# Reading a minibinder interface, mutation by mutation

The starting design is an 81-residue minibinder that lies against strands and helices of its target, a CN hydrolase domain-containing protein from Helicobacter.

Target sequence: MRIELYQQDTLALNDSRLALFCHKLQRGTLVALPEYTLNPFFTILRTQKMSDTLAHSSAQLKLLENLASKHHIHFIAPIIIKARGTLYKQLVYISPESKKHIYYTQQRLIEYEYWDEAAYFGNPQPKSIKTPSIFMLGECKIAMLFGFEIHFDEIWCKLKAQGVDIVIMPCANTFDSANRWRELCKMRALLNGCAILRVNRVGSCKVDSEQWDFYGDSLIAMPDGTILDHLGDTQERLSITLTRAQITHIAKEWGFRKVFD

Starting design: YDEVDLLLDDFDDEEEAVLIAEFLSPEQYAAYREATAPGATSLSARSVRRQLVRALGRVLRKRVEAGTLTVEEARRRARAR

The predicted pose of the binder on its target:
């Protein structure tokens, strides 16, 4: 299975670079996009009308549907939808073979005083974690979850119980945190016997009187706790072909993929 | 995805090797040769090759942006053998 981690800044609707990229891909490729690549960062969104944000998010979703059908490619992408009178922060899996998408609603949102996504998005945060959305592509069982959710042990217990092979993790990581995020990805990949494909955005935004920089460093963590490859801090892509056999073979070294139940 | 990405995606193995030898360090070229050697089929070897092609792309992009190289000149150098 071919996977592309497409490390970008926010993509405008009229930006032809995504369509050109998709045109060059082999059919059946899965493209993963970072958080806040189809919409501006939430500190910008909160200065806009909800209806404008929703119209833009809908147009981005339609664009991805058209590209998926045209080039026979799969997407995992961030989207913002209306639910229960408010905005939900979601991931969507788009298949070229289905009109019905698979969605995942973020279950744990950042609530720091200086980064309060939970005050902006109305996502429910359930007392008990629910299993993240999982789909099959080829032989691989794939889960998608948000970067911040890596911190919550219950999510990983749920994913391991489901025998997940690959976790696709869109991110919007900033500040001097790259080493911490690398260690988290390595540890979770090792302890759960899965590959973790972190796709982080790049670019800058102004938050109050400060400039926040998203530093990329999109990466592939393997089930043996090693990083196979990573990007720098620019707009670029990370390409990988993975099979279930490769993942399960590598995971056998330490055996932490085993479930006791 | 830009004109440098298009250039790199259009290269055959020989064109790619020529530009890596010209624009990257001797150490990087040696790593490229090892990663692309006959029988080098591991995930690690393919990853090393991809890393070096990305490094080439970054160098070429800087020169194109600075106006000291065009994509057409880079293509010509890749084929000048």
């Amino acid at each position: 299975m071919r996977i592309e981690l497409y490390q970008q800044d926010t993509l405008a609707l009229n930006d032809s670079r995504l369509a050109l990229f998709c045109h060059k891909l082999q059919r059946g490729t899965l493209v993963a996009l970072p958080e806040y690549t189809l919409n501006p960062f939430f500190t910008i969104l909160r200065t806009q009308k909800m209806s404008d944000t929703l119209a833009h998010s809908s147009a981005q979703l339609k664009l991805l549907e058209n590209l998926a059908s045209k080039h026979h490619i799969h997407f995992i992408a961030p989207i913002i939808i209306k639910a229960r009178g408010t905005l939900y922060k979601q991931l969507v899996y788009i298949s070229p073979e289905s009109k019905k998408h698979i969605y995942y609603t973020q279950q744990r949102l950042i609530e720091y005083e200086y980064w309060d996504e939970a005050a902006y998005f109305g996502n429910p945060q359930p007392k008990s974690i629910k299993t993240p959305s999982i789909f099959m592509l080829g032989e691989c069982k794939i889960a998608m979850l948000f970067g911040f959710e890596i911190h919550f042990d219950e999510i990983w217990c749920k994913l391991k119980a489901q025998g997940v092979d690959i976790v696709i993790m869109p991110c919007a990581n900033t500040f001097d945190s790259a080493n911490r995020w690398r260690e988290l990805c390595k540890m979770r990949a090792l302890l759960n016997g899965c590959a973790i494909l972190r796709v982080n955005r790049v670019g800058s935004c102004k938050v109050d009187s400060e400039q926040w920089d998203f530093y990329g460093d999109s990466l592939i963590a393997m089930p043996d706790g090693t990083i196979l490859d990573h990007l720098g801090d620019t707009q670029e892509r990370l390409s990988i072909t993975l099979t279930r056999a490769q993942i399960t073979h590598i995971a056998k070294e330490w055996g932490f993929r085993k479930v006791f139940d | 995805y830009d004109e440098v990405d298009l250039l790199l995606d259009d290269f055959d193995d020989e064109e790619e090797a020529v530009l890596i030898a010209e624009f990257l360090s001797p150490e990087q070229y040696a790593a490229y040769r090892e990663a692309t050697a006959p029988g080098a089929t591991s995930l690690s070897a393919r990853s090393v090759r991809r890393q070096l092609v990305r490094a080439l792309g970054r160098v070429l992009r800087k020169r194109v942006e600075a106006g000291t190289l065009t994509v057409e000149e880079a293509r010509r150098r890749a084929r000048a053998r």

All structures and binding effects here come from computation, and none has been measured in an experiment.

Near the binder's N-terminus, Tyr1 and Leu6 rest against the target helix bearing Leu20, Phe21 and Lys24, while Asp9 and Asp10 pair with positive target side chains. The binder's fourth helix, through Leu43, Ser47, Arg50, Gln51, Arg54 and Arg58, lies along the target strands around Leu228 and Ser239.

Each design is compared with the parent sequence, meaning the best one up to that point.

## R50I

What happens when isoleucine replaces Arg50 in the binder's fourth helix?

Predicted binding is far weaker. Arg50 lies against the target's Ser239 and hydrogen-bonds to its backbone, a bond isoleucine's side chain cannot make. This spot may prefer a polar residue, but the mutant cannot be placed reliably on the target, so that explanation is tentative. The starting design remains the parent sequence.

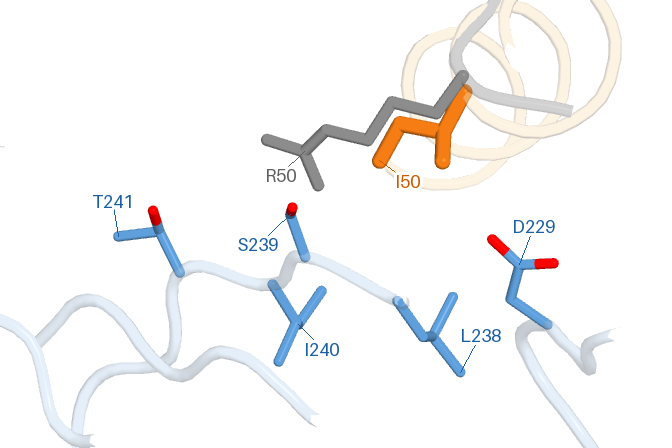
R50I, overlaid on the earlier design's placement, with the old side chain gray, the new one orange and target residues, including Asp229, Ser239 and Thr241, blue. Here and below, any dashes link polar atoms that lie close in one sampled model; some don't hold up in repeat predictions, and the text doesn't count them.

## S47V

How does the design fare with valine in place of Ser47, on the same helix?

The mutation is predicted to strengthen binding greatly. Serine hydrogen-bonds to the target's Asp229 and to the backbone of its Leu228. Valine gives up those bonds but sits against both residues, and its branched hydrocarbon probably suits the leucine better. Elsewhere, binder Tyr1 reaches target Arg17, while binder Leu43 leaves target Gln246 and binder Arg50 loses its backbone bond. S47V is carried forward.

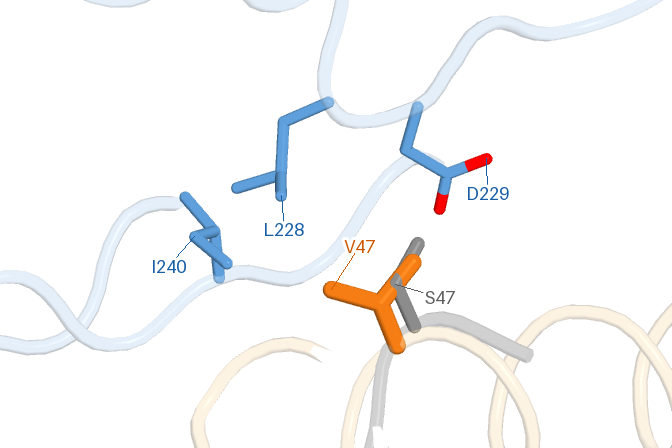
S47V beside the target's Leu228, Asp229 and Ile240.

## R46E

What follows from reversing the charge at Arg46, also in the fourth helix?

The result is a predicted gain. Arginine only grazes the target's Thr241 and Gln246, whereas glutamate settles against Thr241 and hydrogen-bonds to both its backbone and its side chain. An acceptor seems to suit this stretch of strand. Binder Arg50 also recovers its backbone bond and Leu43 meets target Ile240, although Tyr1 parts from target Lys24. R46E joins the parent sequence.

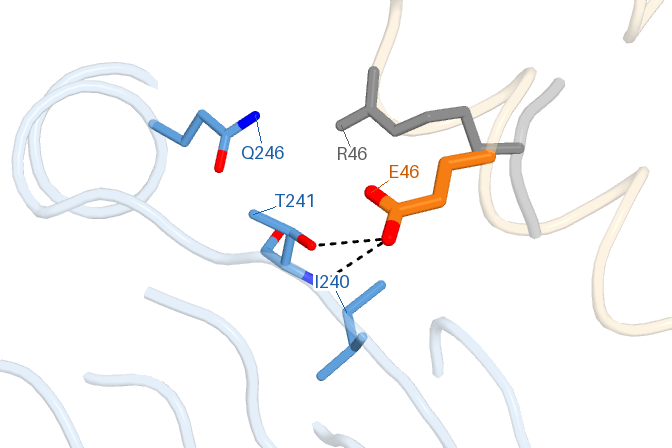
R46E with the target's Ile240, Thr241 and Gln246.

## Y1V

How does valine compare with tyrosine in the loop at the binder's N-terminus?

By the model, this design is much less likely to bind. Tyr1 spreads across the target's Arg17, Leu20 and Phe21. Valine keeps the backbone hydrogen bond to target Tyr6 and touches that residue and Phe21, but loses Arg17 and Leu20. It is probably too small to cover the helix face as the aromatic ring does. Tyr1 stays.

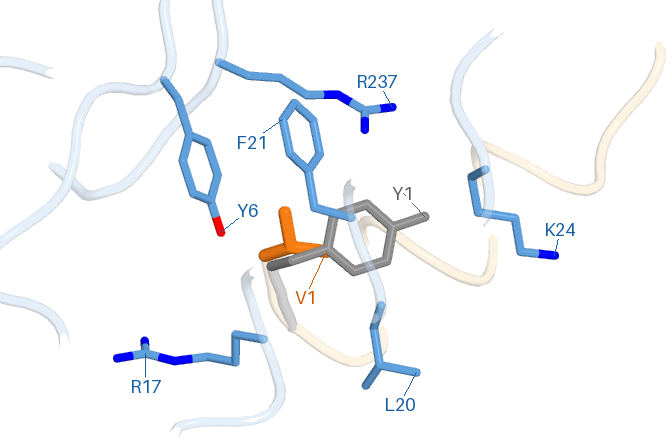
Y1V among target residues including Tyr6, Arg17, Leu20 and Phe21.

## R50N

What does asparagine do in place of the binder's Arg50?

It is predicted to improve binding. Arginine bonds to the backbone of target Ser239 but brings its positive charge close to target Arg2. The shorter, neutral asparagine keeps the bond, as isoleucine could not, and presumably relieves the repulsion. Binder Glu46 now forms a salt bridge with that arginine and touches target Ile240, while Tyr1 loses its backbone bond to target Tyr6. R50N is kept.

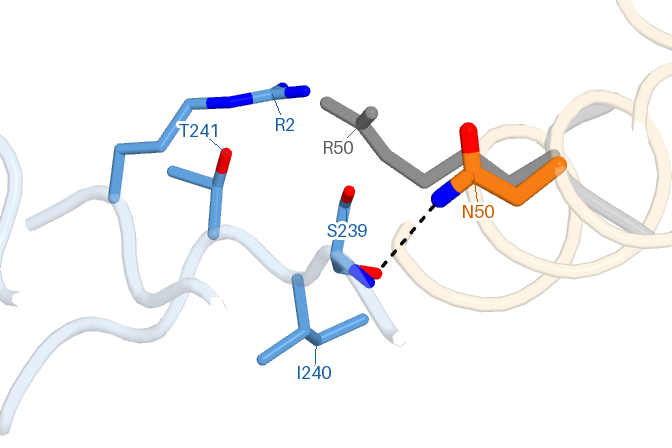
R50N near the target's Arg2, Ser239, Ile240 and Thr241.

## Q51K

What is the effect of lysine at the binder's Gln51, in the fourth helix?

Predicted binding is about the same. Glutamine touches the target's Asp229 and hydrogen-bonds to it; lysine stays in contact without the bond. Either that bond contributes little or attraction between the opposite charges compensates, though no salt bridge appears. The parent sequence keeps Gln51.

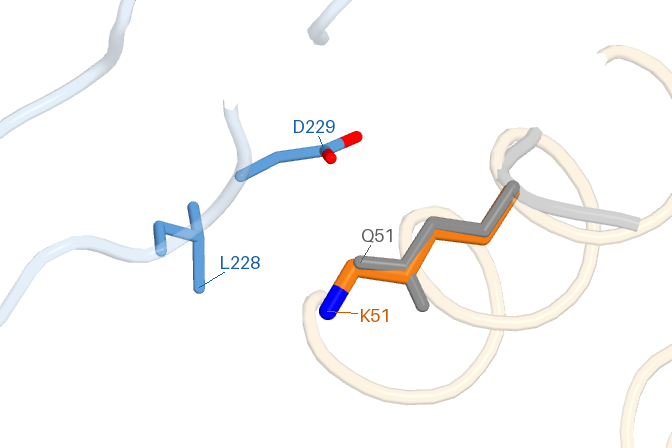
Q51K next to the target's Leu228 and Asp229.

## L43E

What if Leu43, earlier in that helix, becomes glutamate?

A large predicted loss follows. Leucine nestles among the target's Leu228, Ile240 and Leu242, while glutamate finds no lasting contact, probably because a charged group is poorly accommodated on this hydrophobic patch. The salt bridges made by binder Asp9, Asp10 and Glu46 also disappear, and added contacts from Tyr1 and Leu6 do not make up the difference. Leu43 is retained.

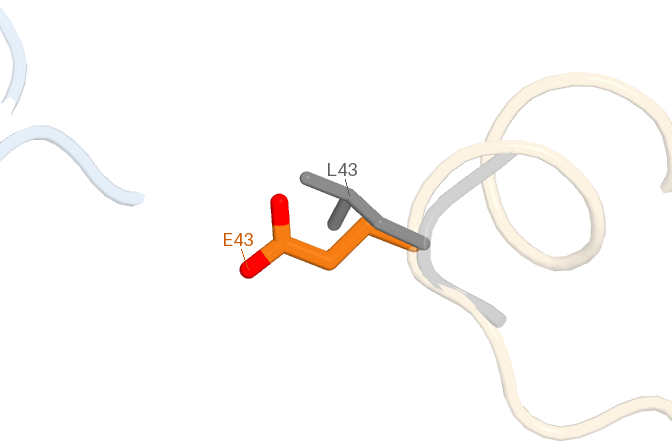
L43E, with the old binder overlaid on the new placement and no target residue near enough to draw.

## D9V

How does the binder respond to valine at Asp9, in its first helix?

The mutation is predicted to weaken binding. Aspartate forms a salt bridge with the target's Arg237. Valine instead leans on target Phe21, Lys24 and Arg237; meanwhile binder Leu6 gains target Leu20, and Tyr1 loses both Leu20 and Phe21. The new nonpolar contacts appear to be a poor trade for the charge pair and the tyrosine's fit. Asp9 stays.

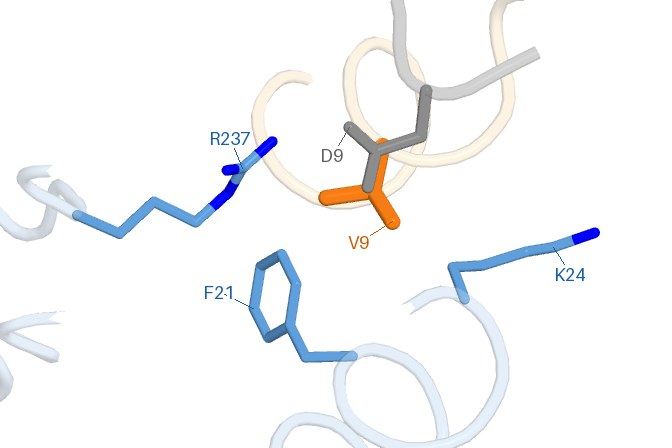
D9V with the target's Phe21, Lys24 and Arg237.

## R54S

What comes of shortening Arg54 to serine in the binder's fourth helix?

Predicted binding is much weaker. Arginine makes a salt bridge with the target's Asp229 and lies along its Leu231. With serine the binder sits differently, and the new residue hydrogen-bonds to the backbone of target Ser239. This suggests that arginine's reach and charge help hold the helix in position. The mutation is dropped.

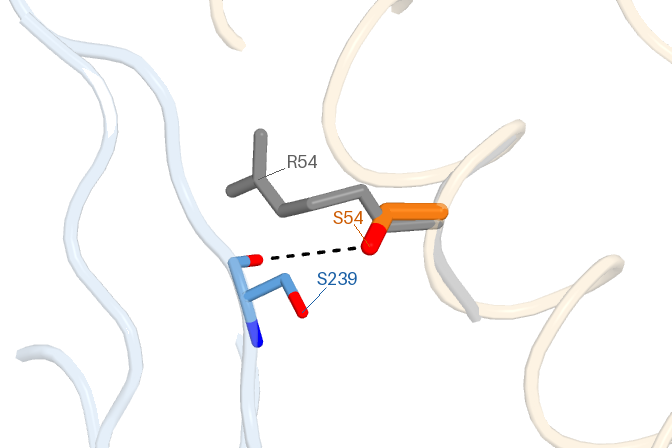
R54S and the target's Ser239, with the old binder overlaid on the new placement.

## R58K

How does lysine compare with Arg58, a turn farther along?

The model finds the two designs about equally likely to bind. Arginine forms a salt bridge with the target's Glu236, which lysine only brushes. That bridge may add little, or a nearby positive charge may be enough. The parent sequence is unchanged.

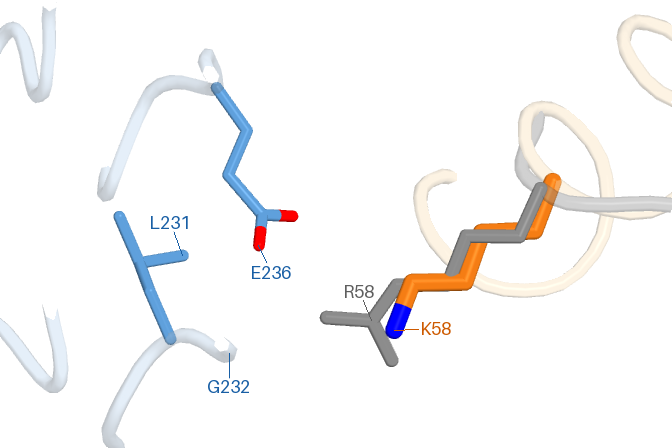
R58K near the target's Leu231, Gly232 and Glu236.

## L43Y

What happens with tyrosine in place of the binder's Leu43?

It is predicted to impair binding. Tyrosine still touches the target's Leu228 but exchanges Ile240 and Leu242 for Gln246 and Ile250. The longer side chain, with its polar tip, seems to fit the hydrophobic patch less well. Binder Tyr1 regains its backbone bond to target Tyr6, but the design is set aside.

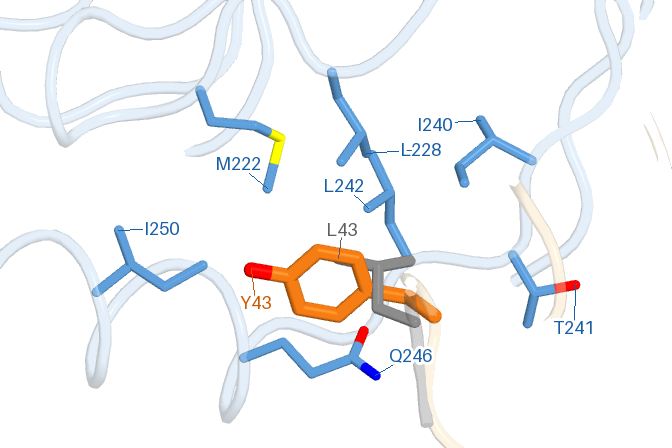
L43Y amid target residues including Leu228, Ile240, Leu242, Gln246 and Ile250.

## D10L

What does leucine bring at Asp10, in the binder's first helix?

It brings a predicted loss. Aspartate forms a salt bridge with the target's Lys24, whereas leucine hardly reaches that residue. A charge pair is apparently surrendered with no useful hydrophobic contact in return. Asp10 remains.

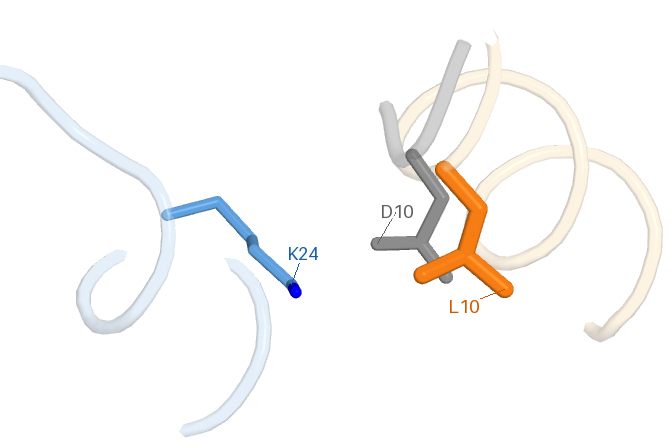
D10L beside the target's Lys24.

## V47H

How does the design fare when the binder's Val47 becomes histidine?

It is less likely to bind, by the model. Histidine keeps valine's contacts with the target's Leu228 and Asp229, adds Ile240 and hydrogen-bonds to Asp229. However, binder Leu43, a turn away, loses its hold on target Leu228, Ile240 and Leu242. The bulkier ring may win its own contacts at its neighbor's expense. Val47 is retained.

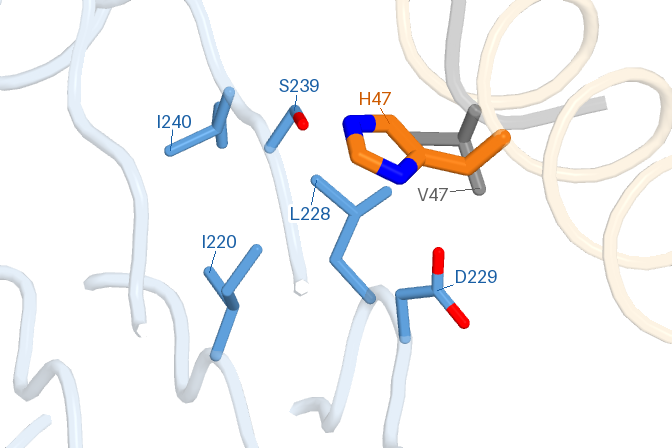
V47H with target residues including Leu228, Asp229 and Ile240.

## E46W

What if tryptophan takes the place of the binder's Glu46?

The mutation is predicted to weaken binding sharply. Glutamate pairs with the target's Arg2, touches Ile240 and hydrogen-bonds to Thr241. Tryptophan merely rests against Arg2, and the loss probably reflects its inability to replace the carboxylate's charge and acceptor oxygens. Binder Tyr1 and Leu6 gain contacts, but Glu46 stays in the parent sequence.

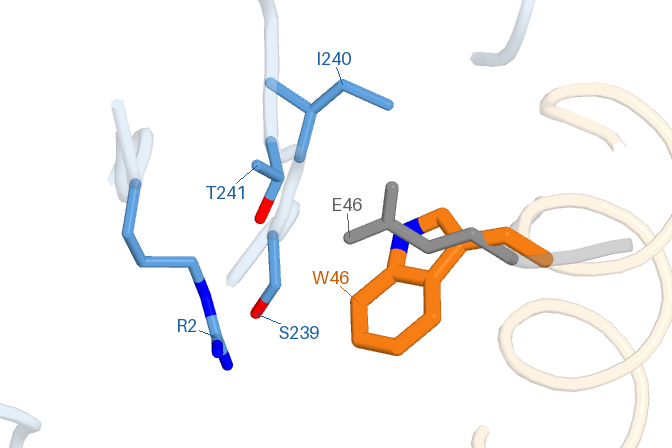
E46W near the target's Arg2, Ser239, Ile240 and Thr241.

## V47N

What is the effect of asparagine at the binder's Val47?

The predicted loss is large. Asparagine touches the target's Leu228 and hydrogen-bonds to its backbone, much as serine did, but loses valine's contact with Asp229. Elsewhere, binder Asp9 picks up target Lys24. Together with serine and histidine, this suggests that a compact nonpolar side chain matters more here than a hydrogen bond. Valine is kept.

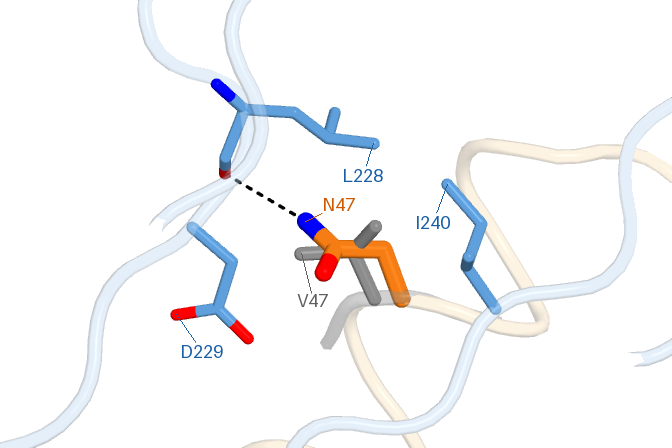
V47N beside the target's Leu228, Asp229 and Ile240.

## E46Q

How does glutamine compare with the binder's Glu46?

Predicted binding is weaker. Glutamine still lies against the target's Thr241 and bonds to its backbone, but loses the bond to its side chain, the contact with target Ile240 and the salt bridge with target Arg2. Since glutamine and glutamate are nearly the same shape, the charged carboxylate likely makes the difference. Glu46 stays.

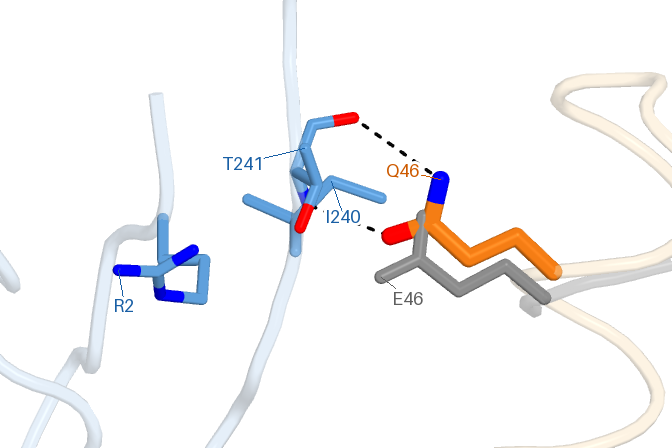
E46Q with the target's Arg2, Ile240 and Thr241.

## What this target wants from a binder

The best design overall carries R46E, S47V and R50N. Its predicted binding is far stronger than that of the starting design, and its interface is modelled with confidence.

Final design: YDEVDLLLDDFDDEEEAVLIAEFLSPEQYAAYREATAPGATSLSAEVVRNQLVRALGRVLRKRVEAGTLTVEEARRRARAR

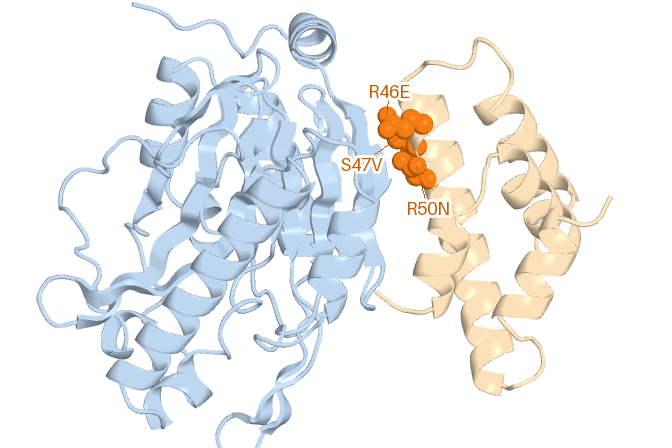
The whole final complex, with the target pale blue, the binder pale orange and the side chains changed by R46E, S47V and R50N as orange spheres.

Along the binder's fourth helix, the predictions favor aliphatic side chains of fitting size around the target's Leu228: leucine at 43 and valine at 47. Beside them they favor matched polar groups: glutamate at 46 for target Arg2 and Thr241, neutral asparagine at 50 for the backbone of target Ser239, and arginine at 54 for target Asp229. Binder positions 51 and 58 each tolerate lysine.

Near the N-terminus, they favor a broad aromatic residue, Tyr1, over the target's Arg17, Leu20 and Phe21, with aspartates at 9 and 10 facing target Arg237 and Lys24.

They argue against charge or extra bulk at binder position 43, polar residues at 47, loss of the carboxylate at 46, isoleucine or a positive charge at 50, small replacements at 1 and 54, and hydrophobic replacements at 9 and 10. A new contact is best weighed against what it costs the neighboring residues.